# Nanobody variants against the molybdopterin synthase catalytic subunit

The target was a bacterial molybdopterin synthase catalytic subunit.

Target sequence: MIELTEKPIEVEKVLQSVFTKKAGGVVHFVGTVREEDGIEGLDYECHTPMAEKVIRNIIQLASKKWPLQKVSVAHRYGWIPLGEAAVIVAVSSAHRKEAFEACSYLIDRIKEEVPIWKSNRERVSAKSDLFRLAGRSER

Starting nanobody (numbered sequentially, as is the target): EVKLVESGGGLVQPGGSLRLSCAASGSISSLNYIGWYRQTPGKQRDLVADITKGGIEGYGDSVKGRFTISRDNTKNTVYLQMNSLKPEDTAVYYCYGSRYMEVPYWGQGTQVTVSS

Predicted complex (target, then binder):
Amino acid sequence: MIELTEKPIEVEKVLQSVFTKKAGGVVHFVGTVREEDGIEGLDYECHTPMAEKVIRNIIQLASKKWPLQKVSVAHRYGWIPLGEAAVIVAVSSAHRKEAFEACSYLIDRIKEEVPIWKSNRERVSAKSDLFRLAGRSER
Amino acid sequence: EVKLVESGGGLVQPGGSLRLSCAASGSISSLNYIGWYRQTPGKQRDLVADITKGGIEGYGDSVKGRFTISRDNTKNTVYLQMNSLKPEDTAVYYCYGSRYMEVPYWGQGTQVTVSS
Repeated sequence: MIELTEKPIEVEKVLQSVFTKKAGGVVHFVGTVREEDGIEGLDYECHTPMAEKVIRNIIQLASKKWPLQKVSVAHRYGWIPLGEAAVIVAVSSAHRKEAFEACSYLIDRIKEEVPIWKSNRERVSAKSDLFRLAGRSER
Repeated sequence: EVKLVESGGGLVQPGGSLRLSCAASGSISSLNYIGWYRQTPGKQRDLVADITKGGIEGYGDSVKGRFTISRDNTKNTVYLQMNSLKPEDTAVYYCYGSRYMEVPYWGQGTQVTVSS
């Protein structure tokens, strides 16, 4: 239902977690890291207790606004390579309209309140980007 | 661009109270998340309290029940009311704020000293 992790998000597992026999609409959103600087990824810190509390509250508010079946949120922190998923929101409801509306609400509220931020250790790479990080840091 | 400036630190006896202020020179409403960290020399910064744009509050275990965070968007200020202060609360207190998955803004810090 709610997962905060430094590991790669298992996207298929999150999607399967919201399937029910009563749900005819399933919607998901996947947010990926897409920074364009020739770096291989970005490092993020998370205040995990507050992040879980915020996400739980947002899910509760969405469930009061729409007749939802299941909601799952997974958010990654730590090192996230470019192109990998940082967040997934999955929602199921009887019909597609409610699932679309709730999914949009959930990601908008996550962006407004979830305490995840870039660490001071930007542009870290295991190999080639040690030179690139040094070049950027020389500024 | 937001600048955060702390004030209200000082010397206080055990059991006393202080109110810290964090004033923002930009729009505080652009930050989804604001809080207080504290640090003693040679140690990591510890979370003290934080508050979301939506008003959800959080507290570190060592300060629950003694500290209260609040937000006044009209004054572009976040407050930390510190009651029942203990010597262990002695630290530099930093205000911080962030937008979702961006580099945070940090204040310069204000010293709080709890000593008889």

All structures and binding effects were computed from modelled interfaces, and none was measured.

## 1. G54->S and Y100->E

Where G54->S and Y100->E were made, the binder's predicted affinity fell sharply. No reliable pose emerged. In the parent sequence, CDR2's G54 grazed target E113, while CDR3's Y100 hydrogen-bonded to target H75 and packed against H75, I110, K111 and V114. Glutamate may suit that partly hydrophobic site poorly.

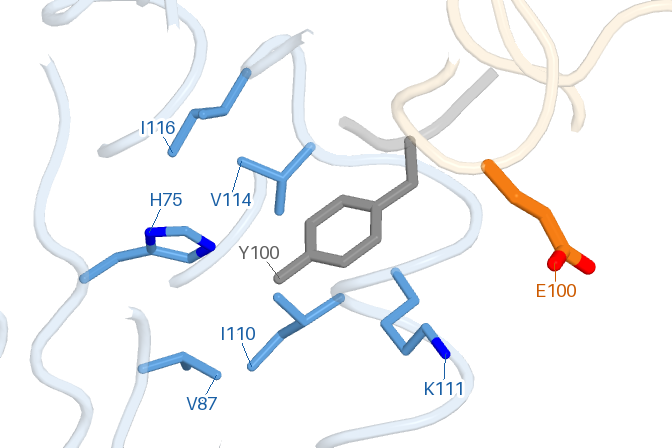
Y100->E near target H75, I110, K111 and V114, with the old side chain gray, the new orange and target residues blue. Each close-up shows one of several predicted models, with close polar atoms joined by dashes; a bond that most other predictions lack is treated as absent in the text.

## 2. T52->N and G54->Y

With T52->N and G54->Y in CDR2, the nanobody was predicted to bind far more loosely. T52 had contacted target M50 and hydrogen-bonded to E113. A polar amide beside methionine or a bulky ring replacing glycine could be responsible, but no dependable pose was available to distinguish them.

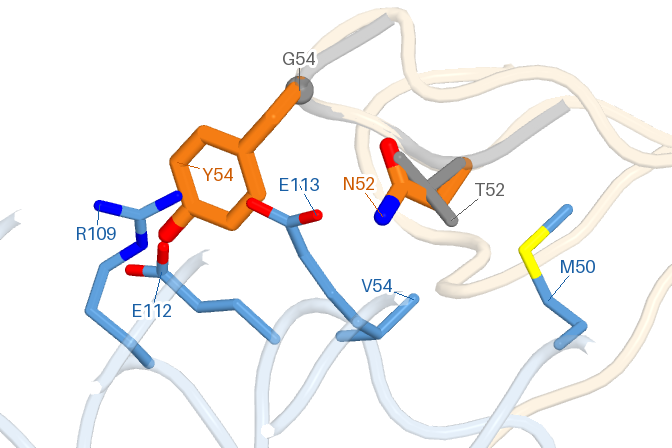
T52->N and G54->Y, overlaid on the parent's pose, near target M50, V54 and E113.

## 3. D50->N and G58->T

When D50->N and G58->T were introduced into CDR2, the modelled complex was weaker. Binder position 50 lost its hydrogen bond to target H47, and both new side chains rested against target M50. Neither mutation could be blamed individually.

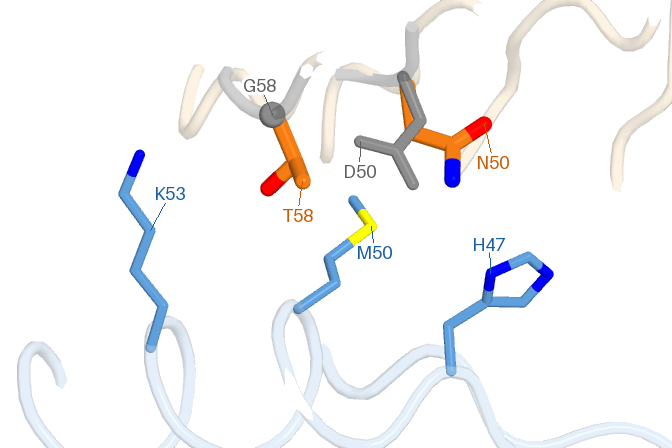
D50->N and G58->T near target H47, M50 and K53.

## 4. N32->A and K53->R

Where the binder received N32->A and K53->R, predicted affinity climbed. In CDR1, A32 kept asparagine's contact with target E113 but left E112, against which CDR2's R53 now packed, plausibly helped by its opposite charge. Binder G54 also gained a backbone hydrogen bond to E113, and I56 reached target M50. Both mutations entered the parent sequence.

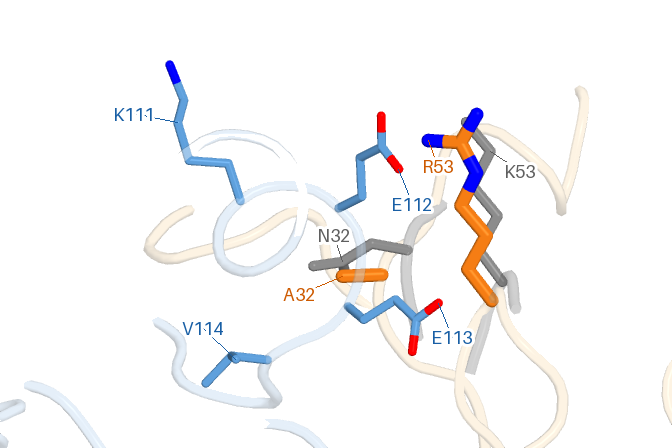
N32->A and K53->R near target E112 and E113.

## 5. Y100->V and P104->F

With Y100->V and P104->F in CDR3, much looser binding was predicted. The model could not place the binder with confidence. Valine lacks tyrosine's reach and hydroxyl, while phenylalanine replaced a rigid proline that had lain against target W117, so either could have contributed.

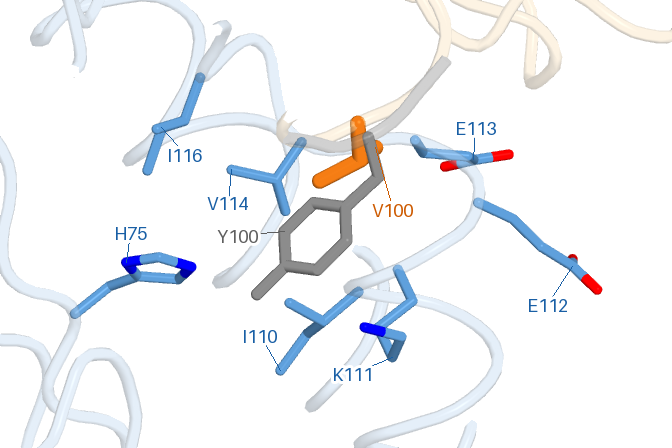
Y100->V near target H75, I110, K111 and V114.

## 6. M101->W

When M101->W was introduced into CDR3, the computed complex was far weaker. Tryptophan retained methionine's contacts with target Y44, H75, A86 and I116 and its backbone bond to I116, even adding a hydrogen bond to Y44. Only binder G54's bond to target E113 disappeared. These contacts hardly explain the drop, although the rigid ring may fit less comfortably than flexible methionine.

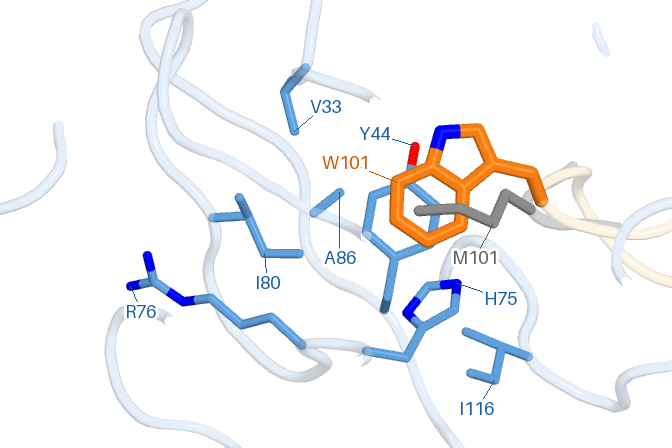
M101->W near target Y44, H75, A86 and I116.

## 7. Y33->F

Where Y33->F was made in CDR1, predicted affinity rose. Both rings packed against target P115 and W117, and binder T52 gained contact with target E113. The hydroxyl had formed no hydrogen bond to the target, so removing it may have suited this nonpolar patch. F33 was carried forward.

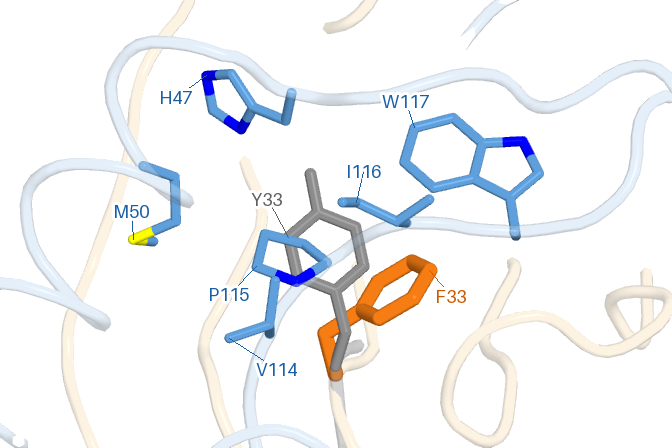
Y33->F near target P115 and W117.

## 8. S98->F

With S98->F in CDR3, the nanobody was expected to bind far more loosely. Serine had only brushed target W117, whereas phenylalanine lay against P115, I116 and W117. The pose shifted: binder F33 exchanged W117 for H47, L47 lost H47, and T52 reached V54 but lost its hydrogen bond to E113. The added ring apparently displaced existing contacts.

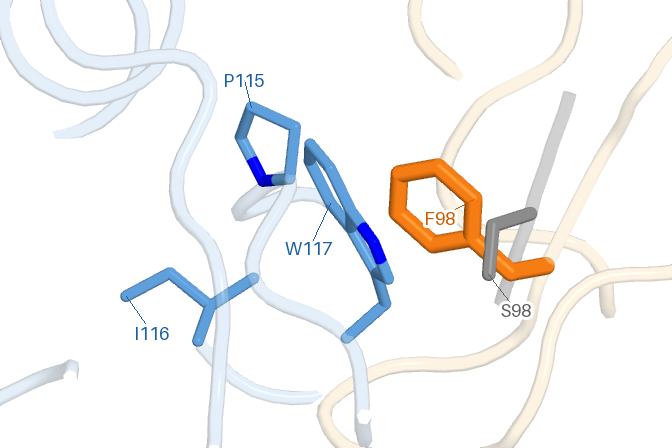
S98->F near target P115, I116 and W117.

## 9. T52->V and E57->T

When T52->V and E57->T were introduced into CDR2, the modelled complex was tighter. V52 gave up threonine's hydrogen bond to target E113 and packed against M50 and V54, a sensible hydrophobic match. T57 preserved glutamate's backbone bond to target K53. Their contributions were not separated, and both joined the parent sequence.

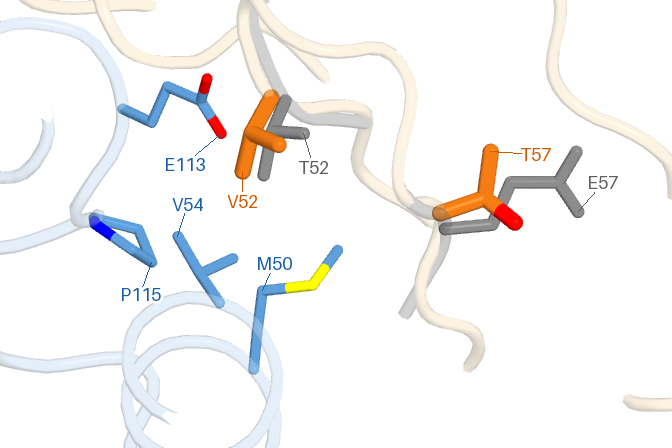
T52->V and E57->T near target M50, V54 and E113.

## 10. I56->V and R99->G

Where I56->V and R99->G were made, predicted affinity declined. The shorter V56 in CDR2 still met target M50, K53 and V54 but no longer reached N57. Position 99 in CDR3 only skimmed target I116 before and after, although glycine may have loosened the loop.

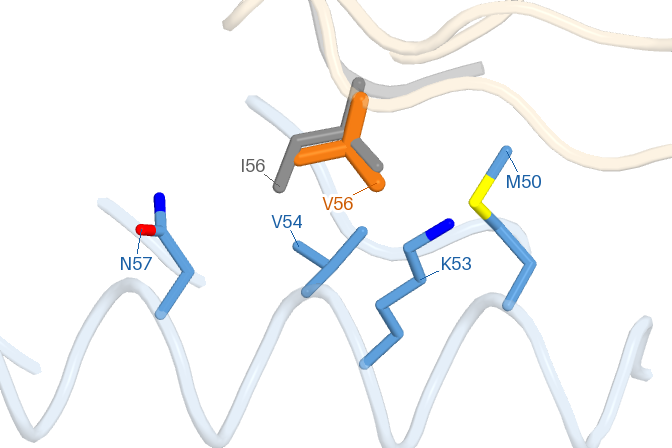
I56->V near target M50, K53, V54 and N57.

## 11. V52->I and Y100->P

With V52->I and Y100->P, predicted binding was much looser. I52 kept valine's contacts, but P100 lost target H75 and I110, lying instead along K111, E112, E113 and V114. The binder shifted, bringing its F33 against V114. Losing tyrosine's packing and hydrogen bond was the likelier cause.

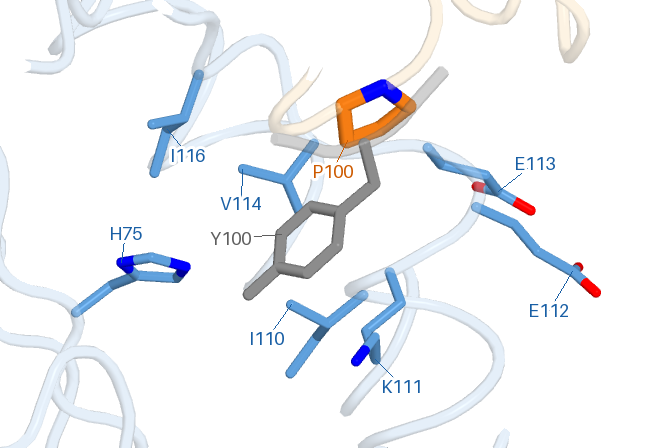
Y100->P near target H75, I110 and K111 to V114.

## 12. F33->D and Y100->E

When F33->D and Y100->E were introduced, the predicted complex was far weaker. No trustworthy pose was found. Carboxylates had replaced the rings that covered target P115 and W117 and the site beside H75, and burying charge at either place would probably be costly.

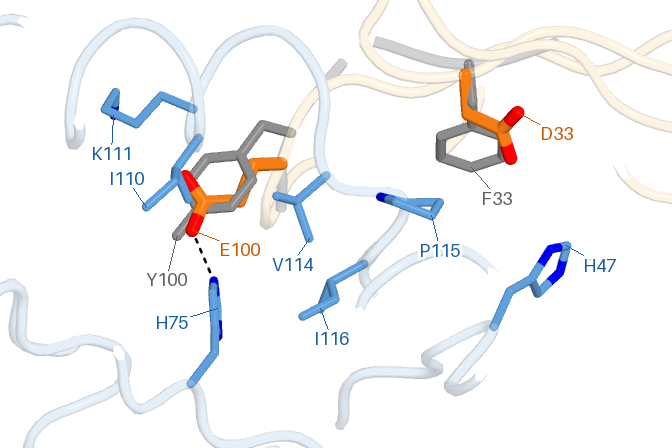
F33->D and Y100->E near target H75, I110, V114 and P115.

## 13. D50->G and Y96->H

Where D50->G and Y96->H were made, predicted affinity was essentially preserved. G50 lost the hydrogen bond to target H47, while CDR3 position 96, previously without steady contact, met target W117, as did binder S98. Binder V52 moved from target M50 to P115, F33 replaced I56 against M50, and T57 lost its backbone bond. Gains and losses may have cancelled, and the parent sequence was retained.

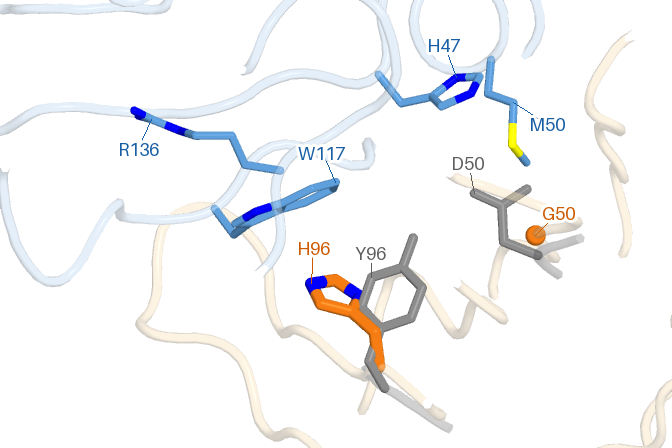
D50->G and Y96->H near target H47, M50 and W117.

## 14. G58->Y and V103->I

With G58->Y and V103->I, the nanobody was predicted to bind much like the parent sequence. Glycine had scarcely reached target M50, whereas Y58 covered H47, P49 and M50. In CDR3, I103 met target K118 as valine had. Neither mutation was kept.

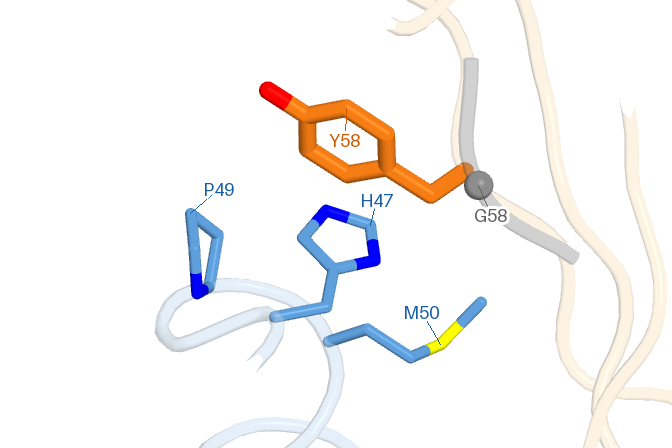
G58->Y near target H47, P49 and M50.

## 15. Y100->I

When Y100->I was introduced, the computed complex was far weaker. No credible pose remained. This single mutation showed that hydrophobicity alone did not suffice in the models, suggesting that the site beside target H75 needs tyrosine's ring, its hydrogen bond, or both.

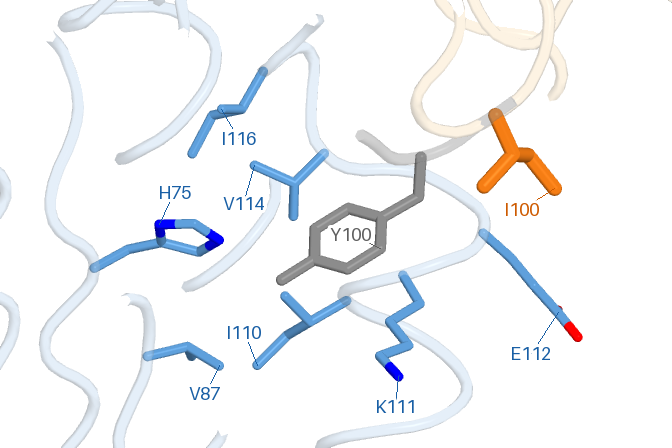
Y100->I near target H75, I110, K111 and V114.

## 16. G54->S

Where G54->S was made, predicted affinity held steady. Serine turned glycine's marginal contact with target E113 into backbone and side-chain hydrogen bonds, perhaps merely replacing bonds to water, and was not adopted. Its neutrality here pointed to Y100->E as the probable cause of the first variant's loss.

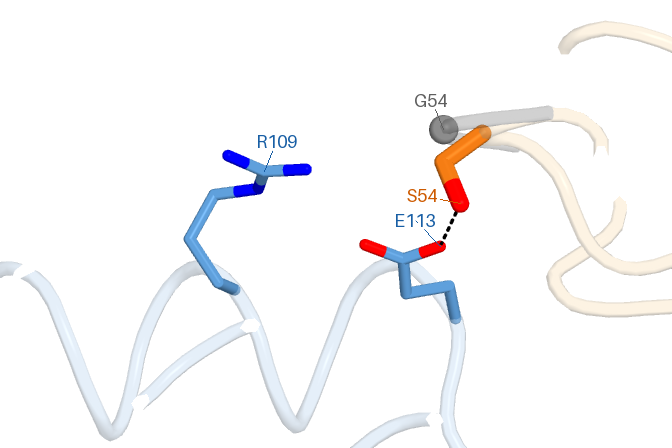
G54->S near target R109 and E113.

## 17. G58->Y

With G58->Y alone, predicted binding resembled that of the parent sequence. The ring again lay against target H47, P49 and M50, this time with a shift in pose. The larger contact brought no evident benefit, and glycine was retained.

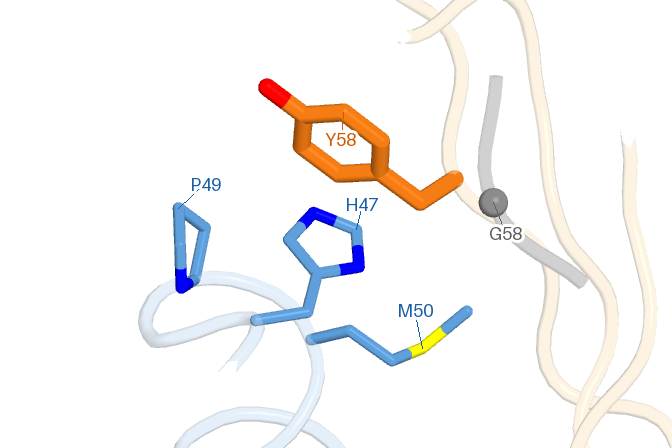
G58->Y near target H47, P49 and M50.

## The final design and the target's preferences

The best design was variant 9, carrying N32->A, Y33->F, T52->V, K53->R and E57->T. Its interface was modelled with confidence, and its predicted binding far exceeded that of the starting nanobody.

Final sequence: EVKLVESGGGLVQPGGSLRLSCAASGSISSLAFIGWYRQTPGKQRDLVADIVRGGITGYGDSVKGRFTISRDNTKNTVYLQMNSLKPEDTAVYYCYGSRYMEVPYWGQGTQVTVSS

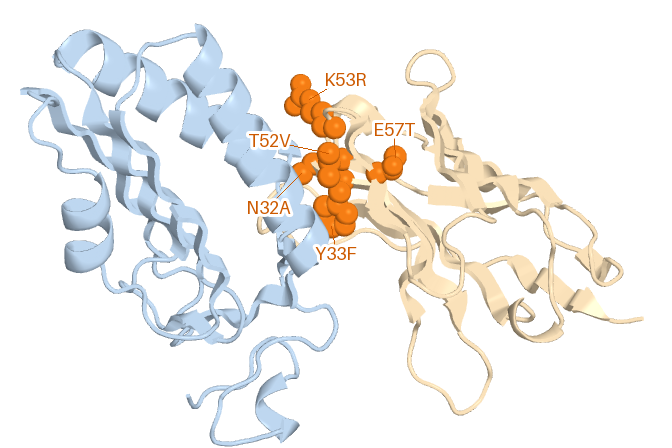
The final complex, with the target pale blue, the binder pale orange and side chains differing from the start as orange spheres.

In CDR3, the predictions favored tyrosine at binder position 100, bonded to target H75, and methionine at 101, beside Y44 and I116. Throughout the improvements, the backbones of binder M101 and E102 paired with target strand residues I116 and K118. Target P115 and W117 suited phenylalanine at binder position 33, with P104 also against W117.

In CDR2, the predictions favored valine at 52 and isoleucine at 56 against the target helix bearing M50 and V54. Arginine at 53 beside target E112, threonine at 57 and CDR1's alanine at 32 belonged to favorable pairs, although their individual worth remained unresolved.

The models argued against replacing Y100 and against large aromatic residues at binder positions 98 and 101. Extra contacts at 54 and 58 brought no predicted gain. This target appeared to reward a close hydrophobic fit around an undisturbed CDR3 more than added bulk or hydrogen bonds.